Interviewer: What is the target?

Designer: A bacterial protein annotated as containing the N-terminal domain of the type II secretion protein GspE. The site is mostly helical, with contributions from the chain's ends.

Interviewer: The target sequence is: MVIRHREIRLGAKAVEKGLITAAQLGKAVSMQMKEDLLGEKRRLIGEILVEMGFMNQLQIEEVLQAQRNKKEVDLYDETPR

The starting nanobody, numbered sequentially along its chain, is: QVQLQESGGGLVQPGGSLRLSCAASGRTSEAITASWFRQAPGKEREFVAVADLFDGDAFYADSVQGRFTVSRDDAKNTVYLQMNSLKPEDTAVYYCAILFIDRGANLELYWGQGTQVTVSS

The two are predicted to dock like this:
């Protein structure tokens, strides 16, 4: 299983900007993991947040613009050990 | 820094039950999801379950659906995996992973060191 850091970082930034709550992010992340790991359609976290009604497309674009200035850190580059 | 410690593994007969615990210690940001994975000898690590940590919606791999349940105890900062109707094919090292978010929107994923579950006659 892999949760891509870049995909969920949009959600974390949305929490920081007050557009969604940590709880709403948790629900979206859990759904994304389910879809990815069970072989269903793999959706981006932003698509899930919009489908769940937690964000709209303008808010997605606002967060994407803010992310262009943040350094990247891969959370899932390797499994723990 | 956060550390996760799994416990509750062991040897159990087919049809038996175990409850695994994943206890978080250290400075903790807000935990948003908890996941369980397992790895049998010679196999890749596979997904077992994931839950959001607010209302507890959980999803399970087909192989464990209906037999395993994720839960938590907020007072103890601990996540559980209740495993019922265990089968030999459930034999594996089980790992928990918890995703945290801090005030600056930094995401941190921590893994436990694993606990052995062996289902055998």
């Amino acid at each position: 299983m892999v949760i891509r850091h870049r995909e969920i970082r949009l959600g974390a930034k949305a929490v920081e900007k007050g557009l969604i709550t940590a709880a709403q992010l948790g629900k979206a992340v859990s759904m994304q993991m389910k879809e990815d790991l069970l072989g269903e359609k793999r959706r981006l976290i932003g698509e899930i947040l919009v489908e769940m009604g937690f964000m709209n497309q303008l808010q997605i674009e606002e967060v994407l613009q803010a992310q262009r200035n943040k350094k990247e850190v891969d959370l899932y580059d390797e499994t723990p050990r | 820094q956060v550390q996760l410690q799994e416990s509750g593994g062991g040897l159990v007969q087919p049809g038996g039950s175990l409850r695994l615990s994943c206890a978080a210690s250290g400075r903790t940001s807000e935990a948003i999801t908890a996941s369980w994975f397992r790895q049998a000898p010679g196999k890749e690590r596979e997904f077992v379950a994931v839950a959001d940590l607010f209302d507890g919606d959980a999803f399970y791999a087909d192989s464990v659906q209906g037999r395993f349940t994720v839960s938590r105890d907020d007072a103890k900062n601990t996540v559980y995996l209740q495993m019922n109707s265990l089968k030999p094919e459930d034999t594996a090292v089980y790992y928990c992973a918890i995703l945290f978010i801090d005030r600056g929107a930094n995401l941190e994923l921590y893994w436990g060191q694993g606990t052995q579950v062996t289902v055998s006659s």

How do they meet?

Designer: The nanobody's CDR1 and CDR2 loops cover the target's A22 to K34, while CDR3 lies against its I8, A12, V15 and E16. All structures and binding effects here come from computation, not experiment. Each round is compared with the baseline, the best design so far.

Interviewer: The first round changes R to S at position 103, G to S at 104 and E to R at 108.

Designer: Of these, only G104 reaches the target, grazing E16. Predicted affinity is essentially unchanged, so the baseline stays. S104 still grazes E16 and the other two make no steady contact, which probably explains the tolerance.

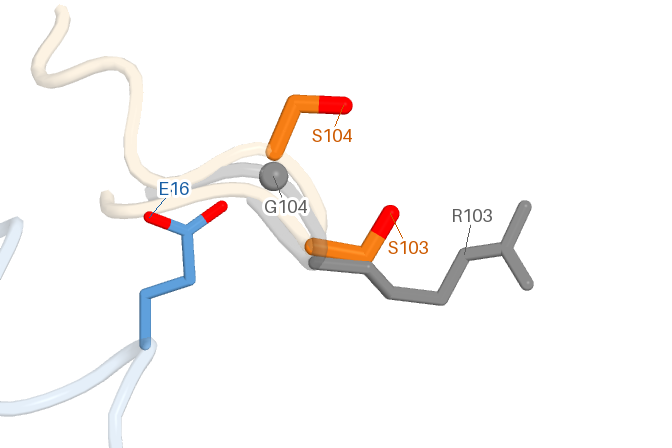
G104S and R103S near target E16, with old side chains gray, new ones orange and target residues blue. Throughout, dashed lines are the polar contacts of just the one model drawn; some don't hold up in repeat predictions, and the text doesn't count them.

Interviewer: What about V to A at 50, I to P at 101 and G to N at 104?

Designer: V50 rests against target S30 and M33, I101 against A12 and V15, and G104 skims E16. The variant is predicted to bind far more weakly, with no reliable placement. Alanine may leave a gap, and proline may distort CDR3.

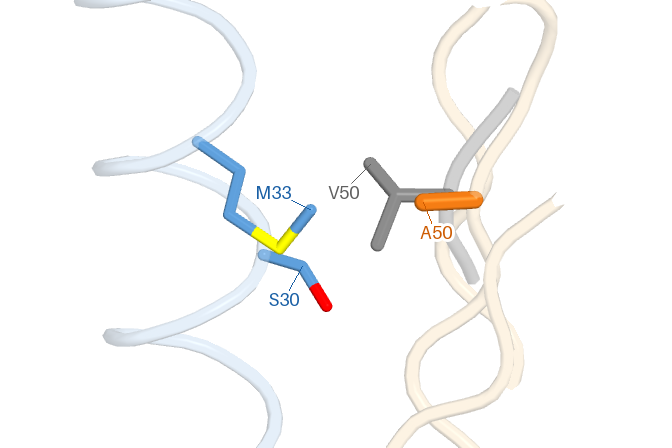
V50A beside target S30 and M33, overlaid on the earlier pose.

Interviewer: Next, S to F at 35, D to E at 52, F to M at 59 and G to W at 104?

Designer: On the target, S35 brushes M33 and G104 brushes E16. D52 contacts G26 and K27 and makes a backbone hydrogen bond with S30, while F59 covers S30, M31 and K34. Predicted affinity decreases, and the pose is uncertain. Added bulk could crowd the interface.

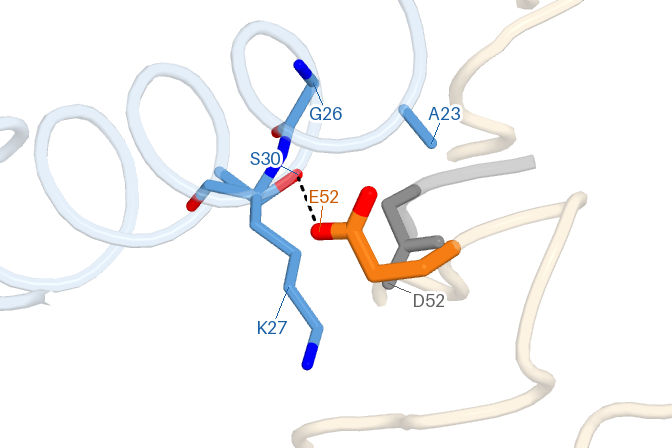
D52E with target G26, K27 and S30.

Interviewer: And T to D at 33, D to S at 55, L to R at 99 and L to D at 109?

Designer: T33 sits on target G26 and V29, and D55 forms a salt bridge with its K27. L99 grazes target V29 and L75, and L109 leans on Y76. Predicted affinity drops sharply, leaving no trustworthy arrangement. Charges at 33 and 99 may be costly beside nonpolar surface.

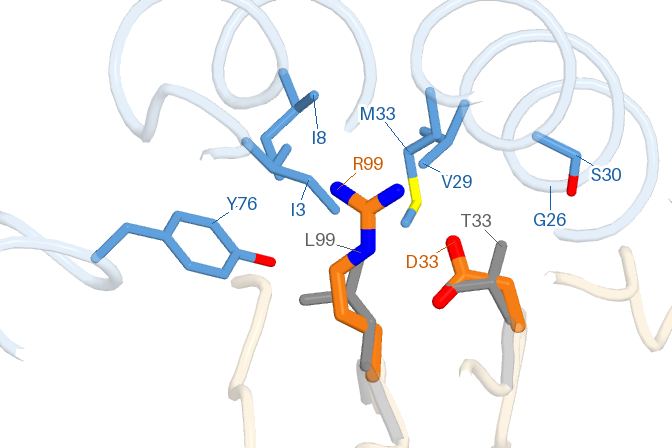
L99R and T33D near target I8, G26 and V29, overlaid on the earlier pose.

Interviewer: Then F to K at 54, L to P at 99, G to A at 104 and L to F at 107?

Designer: F54 covers target A22 and A23, and L107 meets I8 and A12. L99 and G104 make only their glancing contacts. Binding is predicted to be much weaker, with no clear docking. Lysine is probably a poor cover for alanines, though proline could also be responsible.

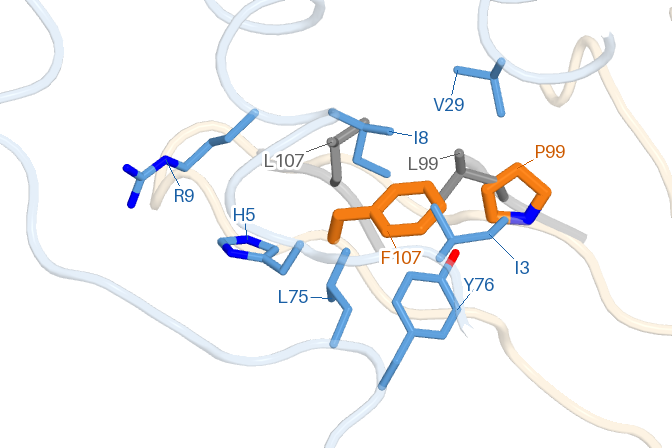
L107F and L99P near target H5, I8 and V29, overlaid on the earlier pose.

Interviewer: How about D to H at 52, F to I at 54, G to K at 104 and N to D at 106?

Designer: D52 and F54 hold the target between A22 and S30, G104 skims its E16, and N106 has no steady partner. Predicted affinity falls steeply and the placement is unresolved. Altering two CDR2 contacts together may loosen that loop's fit.

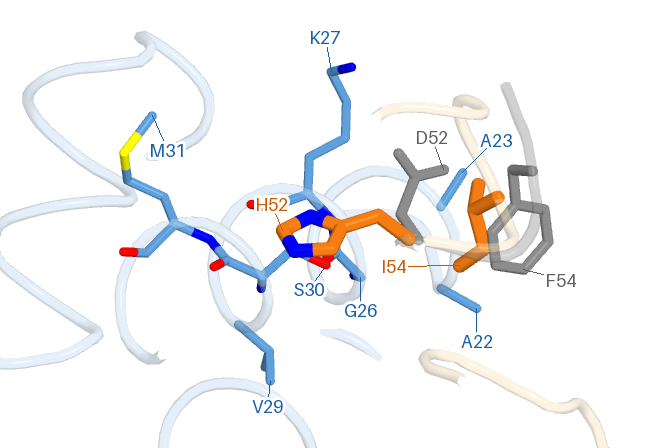
D52H and F54I near target A22, A23 and K27, overlaid on the earlier pose.

Interviewer: What does L to D at 109 do alone?

Designer: L109 lies against target Y76. This mutation is predicted to bind more tightly and becomes the baseline. D109 hydrogen-bonds to target H5, and binder L107, E30 and F37 gain contacts with H5, A22 and V2 respectively. Aspartate plausibly suits the polar histidine, so the earlier loss involving it probably came from its companions.

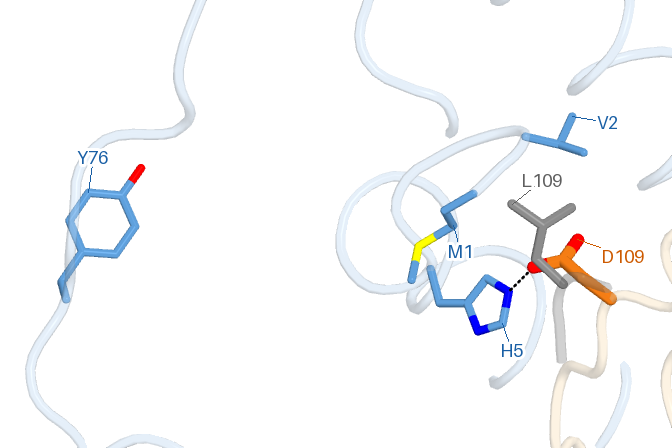
L109D with target H5 and Y76.

Interviewer: Now D to N at 52, F to P at 54 and L to F at 99?

Designer: D52 now forms a salt bridge with target K27, F54 contacts A23, Q24 and K27, and L99 brushes I3, H5 and I8. A large decrease in affinity is predicted, without a dependable pose. Proline removes an aromatic surface and may bend CDR2.

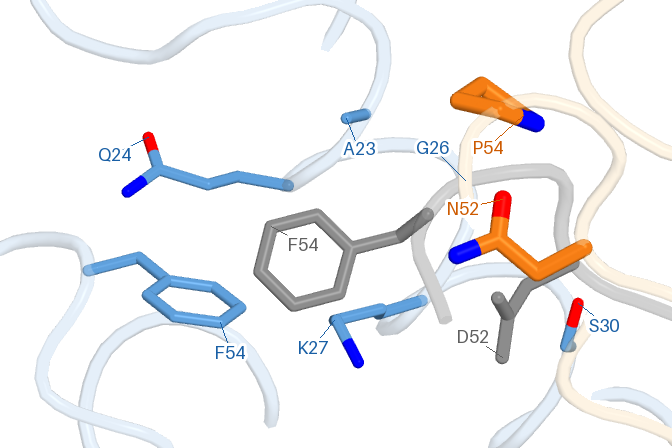
D52N and F54P near target A23, Q24 and K27.

Interviewer: Suppose D goes to S at 55, F to V at 59, E to R at 108 and D to N at 109?

Designer: D55 pairs with target K27, F59 covers S30, M31 and K34, E108 grazes H5, and D109 hydrogen-bonds to it. The variant is predicted to bind much more weakly and finds no convincing position. Losing the salt bridge or the broad ring could each hurt.

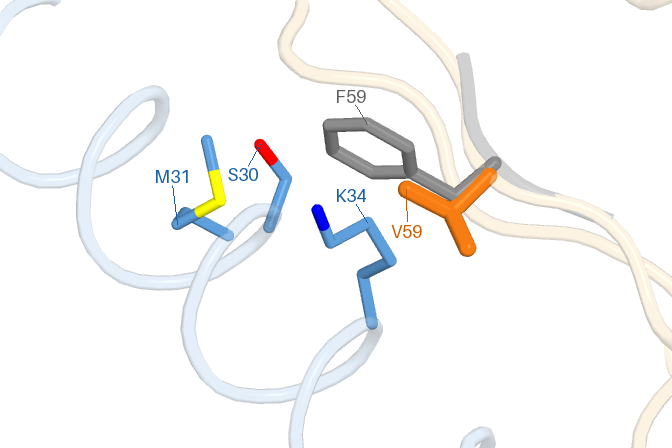
F59V with target S30, M31 and K34, overlaid on the earlier pose.

Interviewer: And I to L at 32, D to N at 52 and G to S at 104?

Designer: I32 touches target L25, D52 pairs with K27, and G104 skims E16. Predicted affinity increases, and all three carry forward. L32 reaches target A22, L25 and G26, N52 stays against K27 without the salt bridge, and S104 still skims E16. Leucine's wider reach may help, but no mutation is isolated.

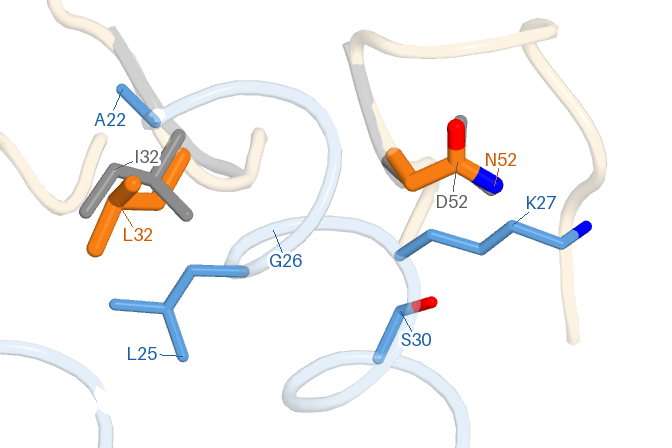
I32L and D52N with target A22, L25, G26 and K27.

Interviewer: What about V to L at 50, F to L at 59, L to M at 107 and E to D at 108?

Designer: V50 meets target M33, F59 covers S30, M31 and K34, and E108 grazes H5. L107 nestles against target H5, I8 and A12, with a backbone hydrogen bond to H5. Predicted affinity decreases greatly, and no pose is convincing. These swaps preserve chemical character, suggesting that shape matters too.

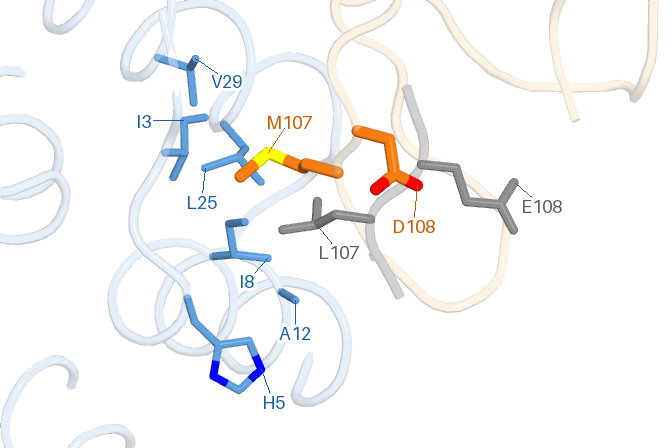
L107M and E108D near target H5, I8 and A12.

Interviewer: Next, T to V at 33, N to K at 106 and E to R at 108?

Designer: T33 lies on target G26, V29 and S30, N106 has no steady partner, and E108 brushes H5. Predicted affinity holds about level, so the baseline stays. Each replacement keeps that pattern, probably because valine resembles threonine in shape and the others are peripheral.

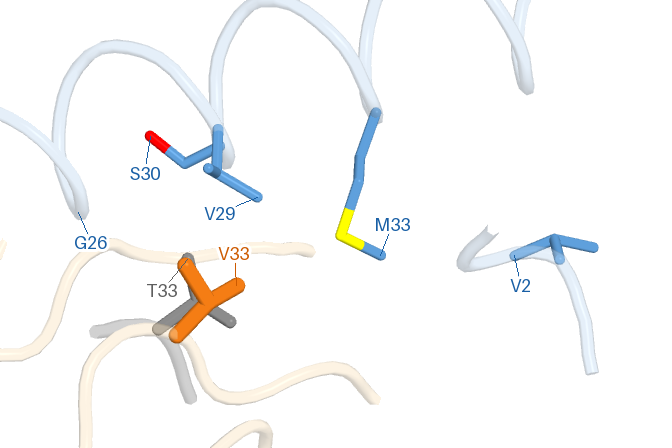
T33V with target G26, V29 and S30.

Interviewer: Then S to Q at 35, F to L at 54, I to L at 101 and D to E at 109?

Designer: S35 grazes target V2 and M33. Binder F54 contacts target A23, Q24, K27 and the target's own F54. I101 rests on target A12 and V15, and D109 touches M1 and V2 while bonding to H5. Much weaker binding is predicted, with the docking uncertain. Several close fits may be disturbed at once.

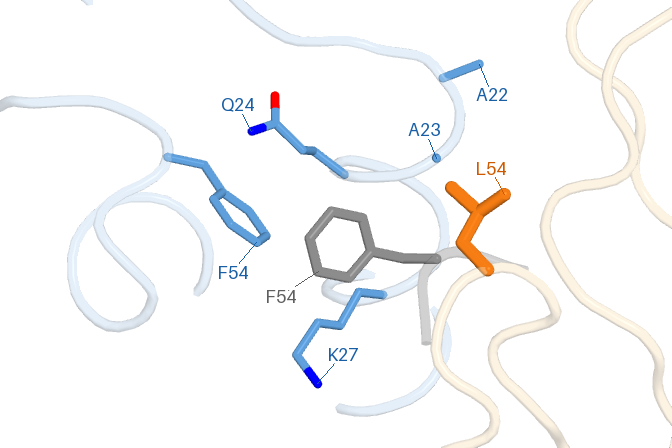
F54L near target A23, Q24 and K27, overlaid on the earlier pose.

Interviewer: How about T to I at 33, F to W at 54, L to V at 99 and L to I at 107?

Designer: On the target, T33 meets G26, V29 and S30, binder F54 the patch around A23, and L107 meets H5, I8 and A12. L99 lightly touches I3, H5, I8 and V29. Predicted affinity plunges, and no reliable complex emerges. The larger residues at 33 and 54 may not fit.

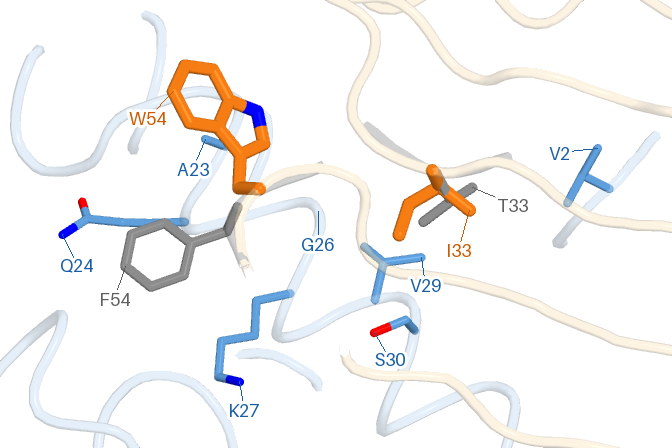
F54W and T33I near target A23, G26 and V29, overlaid on the earlier pose.

Interviewer: And T to V at 33, D to E at 57, N to K at 106 and E to R at 108?

Designer: D57 forms a salt bridge with target K27, and the others sit as before: T33 on G26, V29 and S30, E108 near H5, N106 free. This variant is predicted to bind more tightly, and all four enter the baseline. V33 keeps threonine's contacts, E57 loses the salt bridge, and binder F54 shifts toward target A22. The other three were neutral together, so D57E appears to make the difference, though the contacts don't explain why.

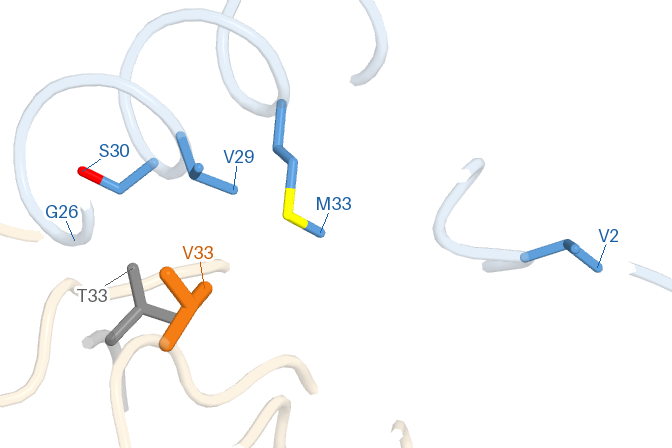
T33V beside target G26, V29 and S30.

Interviewer: Now F to L at 54, S to M at 104 and D to P at 109?

Designer: F54 covers target A22, A23 and G26, S104 skims E16, and D109 now only grazes I3 and H5. Predicted affinity decreases sharply. L54 retains just target A23, M104 has no steady contact, and P109 meets Y76. Reduced coverage at 54 is a plausible contributor.

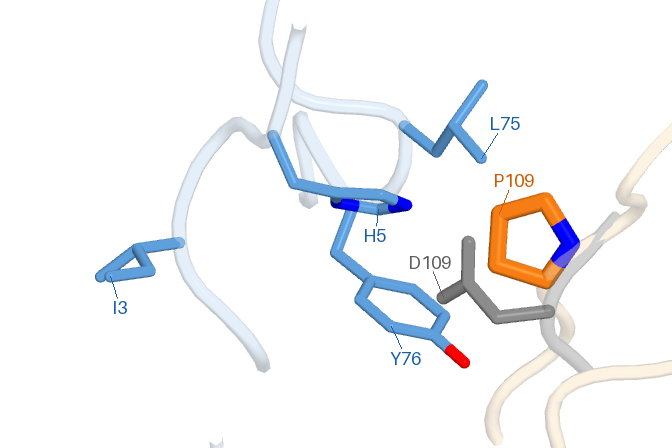
D109P with target I3, H5 and Y76.

Interviewer: What about A to D at 97, A to S at 105, R to F at 108 and D to K at 109?

Designer: A97 has no steady partner, A105 touches target E16, R108 brushes H5, and D109 brushes I3 and H5. The variant is predicted to bind more weakly. S105 keeps target E16, D97 and F108 make no steady contact, and K109 grazes I3, Y76 and D77. Lysine may suit the histidine's surroundings less well than aspartate.

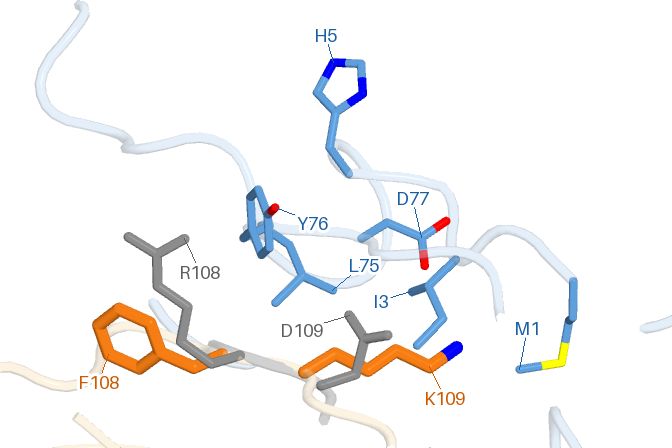
D109K and R108F near target H5, Y76 and D77.

Interviewer: And L to W at 32, V to P at 33 and V to P at 50?

Designer: L32 rests on target A22 and L25, V33 on G26, V29 and S30, and V50 on S30 and M33. Predicted affinity falls a long way, with no credible pose. Prolines may disrupt the supporting backbone, and tryptophan may be too large.

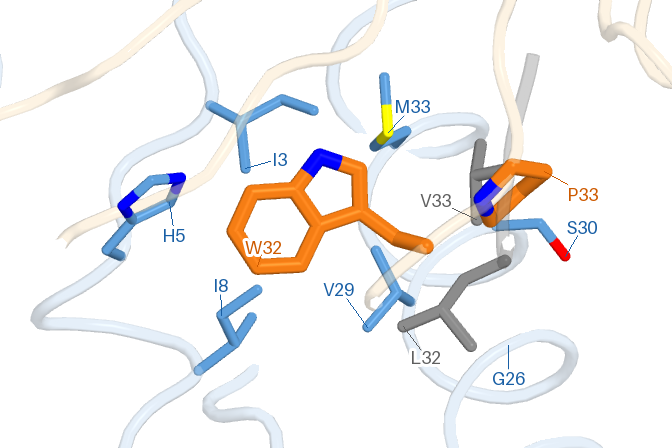
L32W and V33P near target G26, V29 and S30, overlaid on the earlier pose.

Interviewer: Which design is best overall?

Designer: The one carrying I32L, T33V, D52N, D57E, G104S, N106K, E108R and L109D. It is predicted to bind far more tightly than the start, with a confidently modelled interface.

Its sequence is: QVQLQESGGGLVQPGGSLRLSCAASGRTSEALVASWFRQAPGKEREFVAVANLFDGEAFYADSVQGRFTVSRDDAKNTVYLQMNSLKPEDTAVYYCAILFIDRSAKLRDYWGQGTQVTVSS

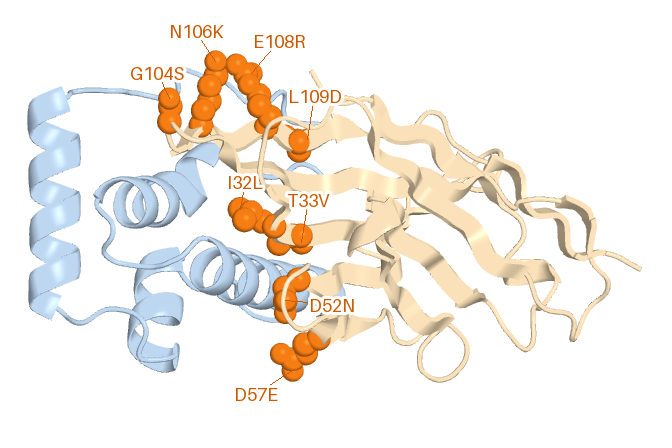
The final complex, with the target pale blue, the binder pale orange and changed side chains as orange spheres.

Interviewer: So what does this target want from a binder?

Designer: The predictions favor closely fitted nonpolar side chains along its helices: medium aliphatic residues at binder positions 32, 33 and 50, and phenylalanines at 54 and 59, covering target A22 to K34. Binder I101 and L107 cover the patch around target I8, A12 and V15, and framework F47 meets M33 and L37. Aspartate is favored at 109, near target H5, and D55 keeps the salt bridge to target K27, while 52 and 57 can do without one. Binder positions 106 and 108 tolerate positive charge.

The predictions argue against prolines at the interface, charges facing nonpolar patches, and enlarging or trimming the main packing residues. Those mutations came in groups, so blame for any single one remains an inference.